Mutations of a Nanobody Paratope at a Mixed Apolar and Charged Helical Site on a TerB Family Protein

The target was a tellurite resistance TerB family protein from Hyphomicrobiales, and the binder was a nanobody. The site posed a problem of mixed chemistry: its helices presented apolar and aromatic side chains beside several lysines and arginines and a few acidic groups. A binder therefore had to cover greasy surface without leaving charged groups poorly matched. No molecule described here was made or assayed; the structures and the effects on binding were all computed. Residues were numbered sequentially along each chain.

Target sequence: MSALQDGLIWTMVLASAADRDLSPAEVDTMRDLVEHLPVFRGFKADRLPTVTEACATALVADGGLDKVTAFIRKTVPKRFGETAYALACDLIASEGQVRDTEIGVLDLLAELFDIDSLTCAALETAARARYAKP

Starting nanobody, the first reference: EVQLVESGGGLVQPGGSLRLSCAASGFTISSYFMAWFRQAPGKEREFVAESFLPLYAYYGASVVGRFTMSRDDSKNTVYLQMNSLRAEDTAVYYCAAEYLRDGDGEYDYWGQGTLVTVSS

In the starting model, binder Phe33 (CDR1) covered target Ala70, Phe71 and Lys74. Binder Phe52, Leu53, Tyr56 and Tyr58 (CDR2) lay over apolar parts of the site, and Tyr56 also hydrogen-bonded to target Asp6. Binder Glu50 (CDR2) and Glu98 (CDR3) formed salt bridges with target Lys74, to which Tyr107 (CDR3) hydrogen-bonded. Binder Leu100 (CDR3) rested on target Lys67.

1. The first mutant combined F33E in CDR1 with Y107D in CDR3. It was predicted to bind the target much worse, and the reference was retained. Phe33 had covered target Ala70, Phe71 and Lys74, while Tyr107 had hydrogen-bonded to Lys74. The mutant's pose was too uncertain to show what replaced these contacts. A plausible reason is that a charged Glu33 was poorly suited to the apolar Ala70 and Phe71, even with Lys74 nearby, but the two mutations were not separated.

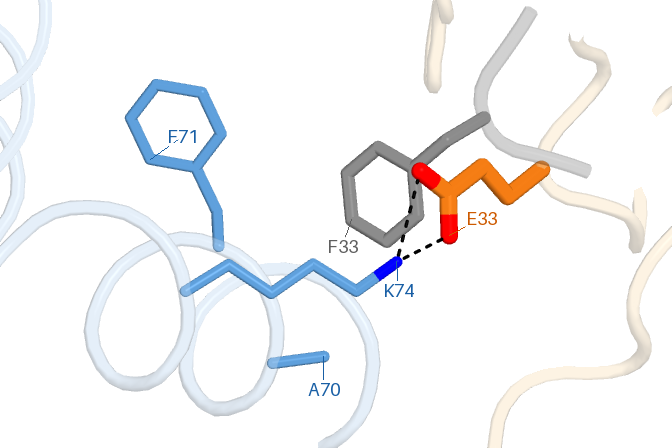
Close-up of F33E, with the old side chain in gray, the new one in orange and target residues Ala70, Phe71 and Lys74 in blue. In every panel, a dashed line is a polar contact in that particular model; the text goes by what most predictions agree on, which may be fewer bonds.

2. The second mutant paired F33E with Y107W. The predicted effect was strongly unfavorable for binding, and the reference again stood. The same Phe33 packing and Tyr107 hydrogen bond were at stake, and again no dependable pose emerged. Trp107 kept an aromatic ring where Asp107 had not, yet the outcome was similarly poor. This fits a cost from F33E, although a contribution from losing Tyr107 could not be excluded.

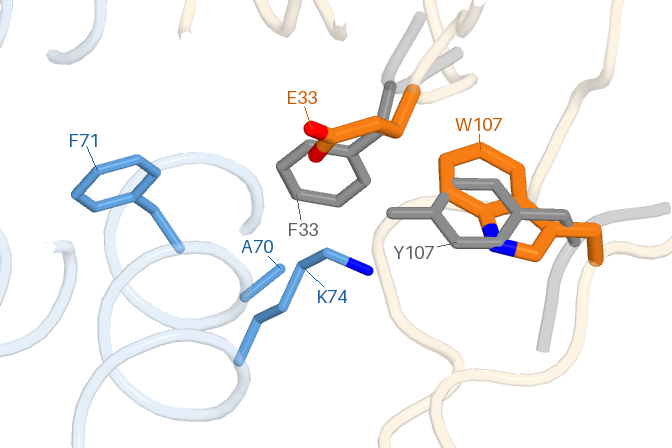
Close-up of F33E and Y107W, with target residues Ala70, Phe71 and Lys74.

3. The next mutant carried Y56Q in CDR2 and Y107E in CDR3. Against the reference, it was computed to be the weaker binder, and it was not carried forward. Tyr56 had combined a hydrogen bond to target Asp6 with packing on Ala54 and Phe71; Tyr107 had hydrogen-bonded to Lys74. The new contacts could not be read reliably. Gln56 is polar but lacks an aromatic ring, so reduced packing probably contributed, with the share due to Y107E unknown.

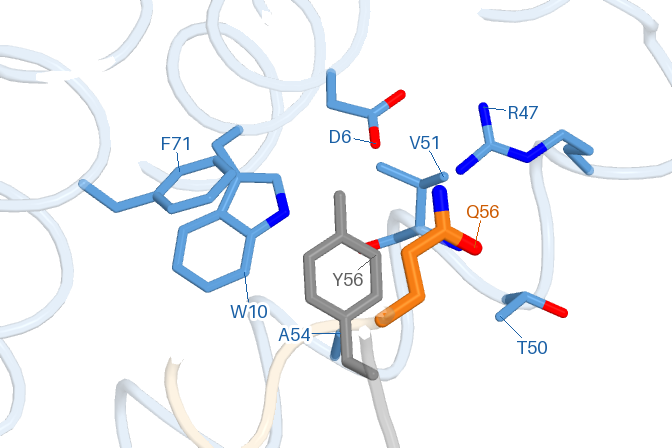
Close-up of Y56Q laid onto the earlier design's pose, with target residues Asp6, Trp10, Arg47, Thr50, Val51, Ala54 and Phe71.

4. Two CDR3 mutations, L100I and G103I, were then combined. Where they were made, the binder's affinity was predicted to climb, and this mutant became the reference. Leu100 had touched target Lys67; Ile100 reached both Lys67 and Ala70. Gly103 had made only marginal contact with Arg73 and Lys74, whereas Ile103 packed against both and Ala70. Binder Leu53 also gained contact with target Trp10. The added apolar surface offers a likely explanation, without showing which mutation mattered more.

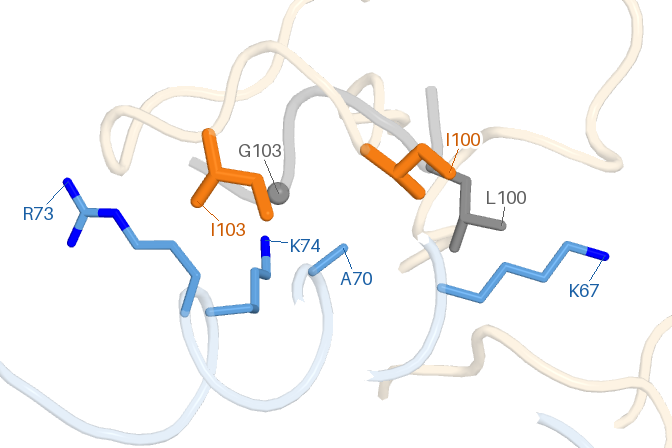
Close-up of G103I and L100I, with target residues Lys67, Ala70, Arg73 and Lys74.

5. The following mutant introduced L53I in CDR2 and D102N in CDR3. With these mutations, the association with the target was predicted to hold at about the same level, so the reference did not change. Leu53 had packed on target Trp10 and Ala58; Ile53 packed on Ala54 and Ala58 instead. Residue 102 had no steady target contact in either form. The similar size and apolar character of Leu and Ile probably allowed one contact to substitute for another.

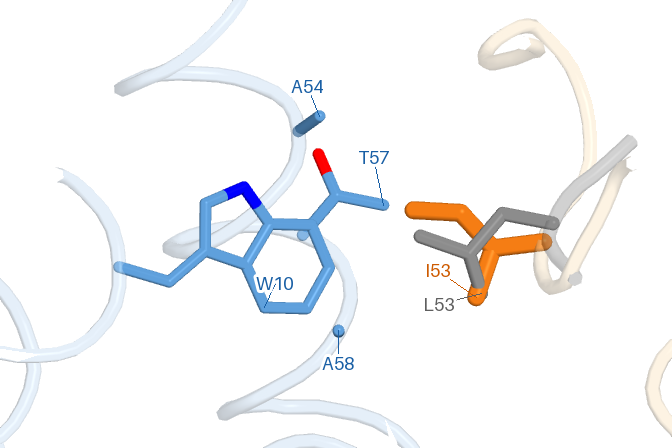
Close-up of L53I, with target residues Trp10, Ala54, Thr57 and Ala58.

6. F52L and L55G in CDR2 were joined by D102N in CDR3. This mutant was predicted to bind the target far better and was adopted as the reference. Phe52 had packed on target Lys67 in the preceding model; Leu52 covered Lys67 and Phe71. Neither residue 55 nor residue 102 made steady contact before or after. Elsewhere, the backbone of binder Ser30 gained a hydrogen bond to Lys67, Leu53 reached Thr57 and Ile100 reached Asp66, while Ile103 lost Arg73 and Lys74. The smaller Leu52 may have allowed a better overall fit, but the gain belonged to the combination.

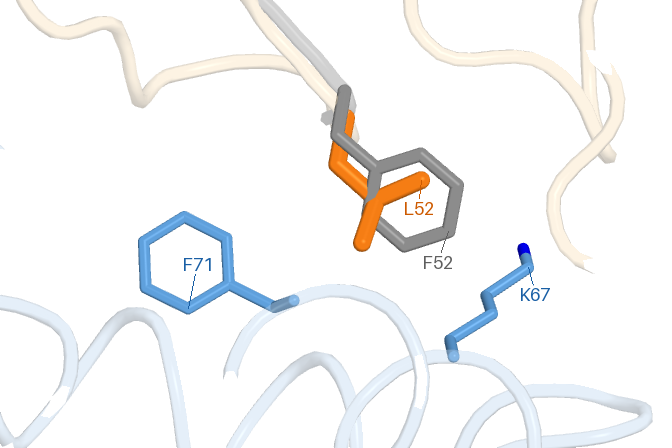
Close-up of F52L, with target residues Lys67 and Phe71.

7. F33H in CDR1 was tested with R101Y in CDR3. The predicted effect was highly unfavorable for binding, and the reference was kept. Phe33 had covered target Ala70, Phe71 and Lys74; His33 retained only Lys74. Arg101 had formed a salt bridge with target Asp66, which Tyr101 replaced with a hydrogen bond and packing. Leu53 also lost Thr57. The more polar His33 probably covered the apolar surface less well, though R101Y was present too.

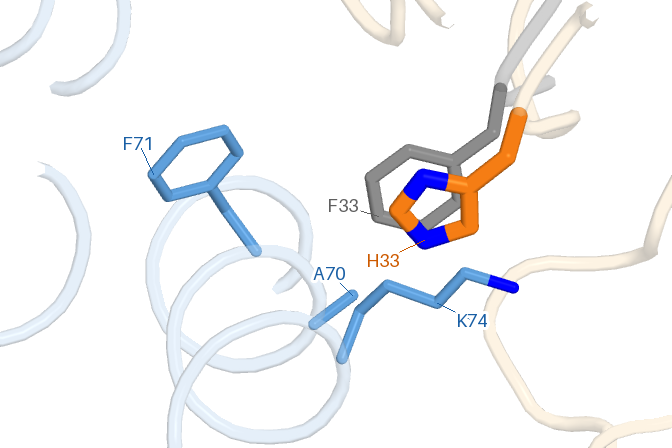
Close-up of F33H, with target residues Ala70, Phe71 and Lys74.

8. Two neighboring CDR2 residues were changed by L52F and L53V. Against the reference, this mutant was predicted to be weaker and was set aside. Phe52 kept the Lys67 and Phe71 contacts of Leu52 and added target Trp10. Leu53, however, had packed on Trp10, Thr57 and Ala58, and Val53 retained only Ala58. The shorter Val53 side chain probably cost packing that Phe52 did not make good.

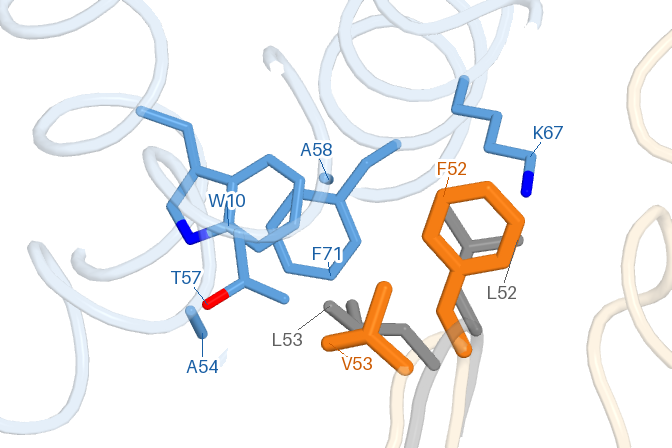
Close-up of L52F and L53V, with target residues Trp10, Ala54, Thr57, Ala58, Lys67 and Phe71.

9. Y59L in CDR2 accompanied I100L in CDR3. Where these mutations were made, the binder's affinity was predicted to slip, leaving the reference in place. Residue 59 made no steady target contact in either form. Ile100 had packed on target Asp66, Lys67 and Ala70; Leu100 lost Lys67. Leu52 also lost Phe71, and Leu53 lost Thr57. The altered side-chain shape at position 100 may have disturbed the packing, but an indirect effect of Y59L remained possible.

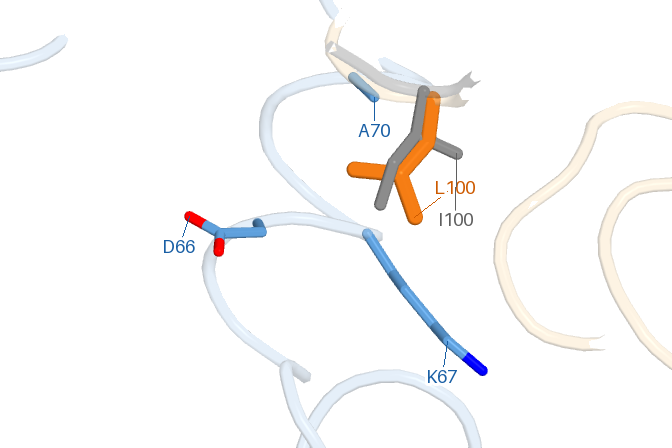
Close-up of I100L, with target residues Asp66, Lys67 and Ala70.

10. L52I in CDR2 was combined with R101G in CDR3. With both mutations, association with the target was predicted to improve, and the mutant became the reference. Ile52 preserved the Leu52 contacts with target Lys67 and Phe71. Gly101 gave up the Arg101 salt bridge with Asp66. Ile103 regained packing on Arg73, while Tyr56 lost Val51. These contacts did not clearly explain the gain, although they suggested that the Asp66 salt bridge was dispensable in this setting.

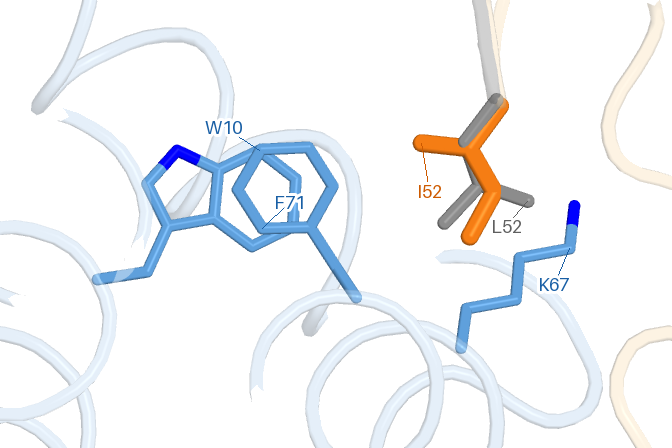
Close-up of L52I, with target residues Trp10, Lys67 and Phe71.

11. The next mutant contained Y58E in CDR2 and E98S in CDR3. It was predicted to bind the target worse and was discarded. Tyr58 had packed on target Ala3, Phe71 and Thr75; Glu58 lost Thr75. Glu98 had formed a salt bridge with Lys74, and Ser98 made no steady contact. Ile52 also lost Lys67. Removing the negative charge opposite Lys74 was a likely cost, but the effect of Y58E was not isolated.

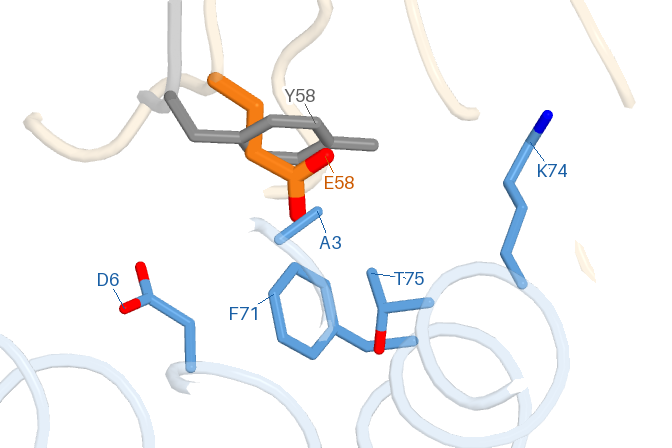
Close-up of Y58E, with target residues Ala3, Asp6, Phe71, Lys74 and Thr75.

12. L53I and Y58H, both in CDR2, were introduced together. The predicted effect was neutral for binding, and the reference was unchanged. Leu53 had touched target Trp10, Thr57 and Ala58, but Ile53 kept only Ala58. His58 retained Ala3 and lost the Phe71 and Thr75 contacts of Tyr58. Ile52 gained Trp10, which may have offset part of the loss; the contacts alone did not fully account for the result.

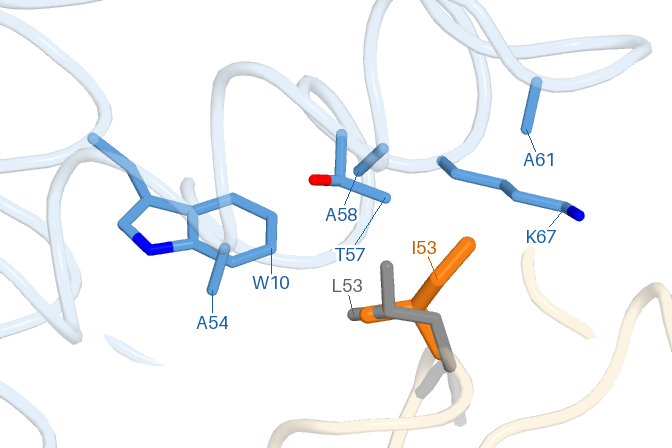
Close-up of L53I, with target residues Trp10, Ala54, Thr57, Ala58, Ala61 and Lys67.

13. Y58Q in CDR2 was paired with I103Q in CDR3. Against the reference, the mutant was computed to be equivalent, and it was not carried forward. Gln58 kept Tyr58's packing on target Ala3 and Phe71 but lost Thr75. Gln103 preserved the Arg73 contact of Ile103. Tyr56 gained a hydrogen bond to Trp10 and packing on Val51. The retained contacts suggest that an uncharged polar side chain was acceptable at both positions in this combination.

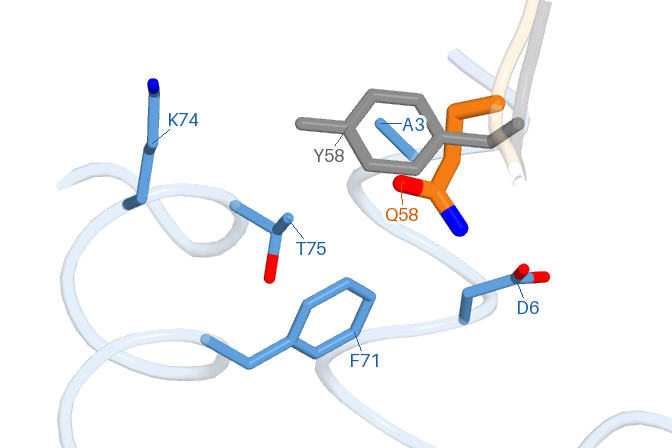
Close-up of Y58Q, with target residues Ala3, Asp6, Phe71, Lys74 and Thr75.

14. E50Q and I52A altered two CDR2 residues. Where they were made, the binder's affinity was predicted to fall sharply, and the reference was retained. Glu50 had packed on target Lys74 and formed a salt bridge with it; Ile52 had packed on Lys67 and Phe71. No trustworthy pose showed the replacements' contacts. Gln50 lacks the negative charge and Ala52 has much less apolar surface, so both losses probably mattered, in unknown proportion.

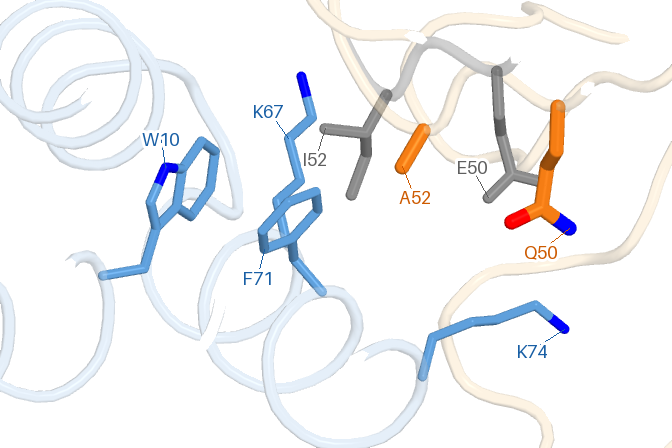
Close-up of I52A and E50Q, with target residues Trp10, Lys67, Phe71 and Lys74.

15. I52L and L53I in CDR2 were accompanied by I103S in CDR3. With all three, the association with the target was predicted to hold, and the reference stayed as it was. Leu52 reproduced Ile52's packing on target Lys67 and Phe71. Ile53 kept Thr57 and Ala58 while exchanging Trp10 for Ala54. Ser103 made only slight contact with Arg73. Conserved apolar packing at positions 52 and 53 may have compensated for the smaller residue at 103.

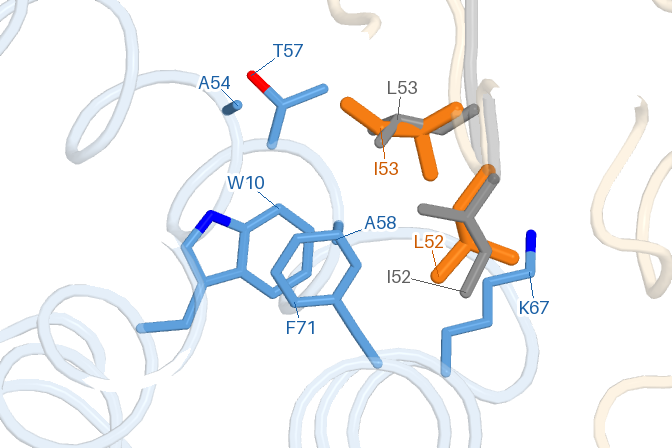
Close-up of L53I and I52L, with target residues Trp10, Ala54, Thr57, Ala58, Lys67 and Phe71.

16. A further triple mutant contained I52F and L53A in CDR2 and I103G in CDR3. It was predicted to bind the target far worse and was rejected. Phe52 gained target Trp10 and kept Phe71 but lost Lys67. Leu53 had packed on Trp10, Thr57 and Ala58, whereas Ala53 made no steady contact. Gly103 only grazed Arg73 and Lys74. The Ser30 backbone hydrogen bond to Lys67 and Ile100's contacts with Asp66 and Ala70 also disappeared. The small Ala53 probably left apolar surface uncovered, although the three effects were inseparable.

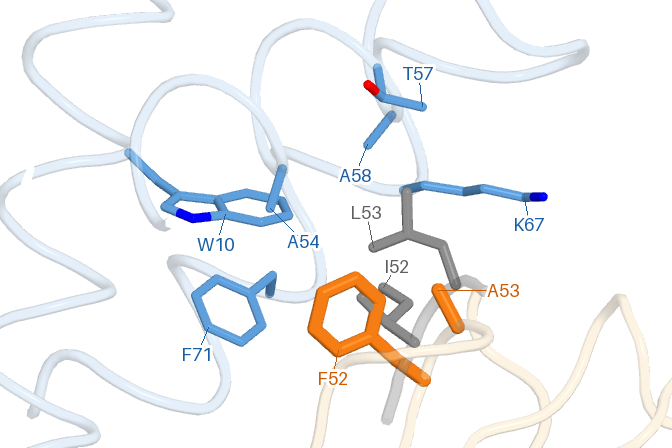
Close-up of I52F and L53A, with target residues Trp10, Ala54, Thr57, Ala58, Lys67 and Phe71.

The best design overall was the mutant of paragraph 10, predicted to bind far better than the starting nanobody. It differed from the start by F52I, L55G, L100I, R101G, D102N and G103I.

Best design: EVQLVESGGGLVQPGGSLRLSCAASGFTISSYFMAWFRQAPGKEREFVAESILPGYAYYGASVVGRFTMSRDDSKNTVYLQMNSLRAEDTAVYYCAAEYIGNIDGEYDYWGQGTLVTVSS

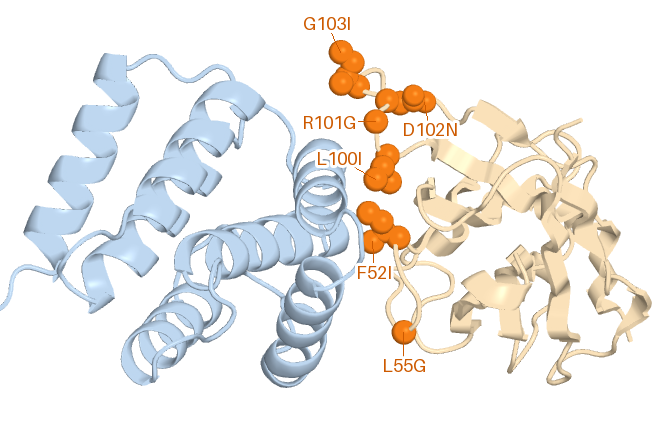
The whole final complex, with the target in pale blue, the binder in pale orange and the side chains that differ from the start as orange spheres.

Taken together, the predictions favored a binder that joined apolar packing to negative charge near target Lys74. At position 33, they favored Phe over target Ala70, Phe71 and Lys74; every mutant with Glu or His there fared much worse, though always alongside another mutation. At position 52, Leu or Ile suited Lys67 and Phe71, while mutants that replaced either with Phe or Ala fared worse. At position 53, Leu and Ile appeared interchangeable, but Val and Ala accompanied losses of packing and predicted binding.

Glu50 and Glu98 were best retained for their salt bridges with Lys74, although neither was tested alone. Tyr56 offered both packing and a hydrogen bond to Asp6, and Tyr107 a hydrogen bond to Lys74; the mutants that replaced them were all predicted to be weaker, with the individual contributions unresolved. Position 58 seemed more permissive, accepting His or Gln in neutral combinations, whereas Glu appeared in a weaker one.

In CDR3, Ile100 was favored over Leu in the combinations tested. Ile103 arrived with a gain, yet Gln and Ser appeared there without a net loss, so a large apolar residue was not strictly required. Arg101 was also dispensable in the best design. The main features to avoid were polar or charged replacements for Phe33, severe shortening at positions 52 and 53, and loss of the acidic partners of Lys74.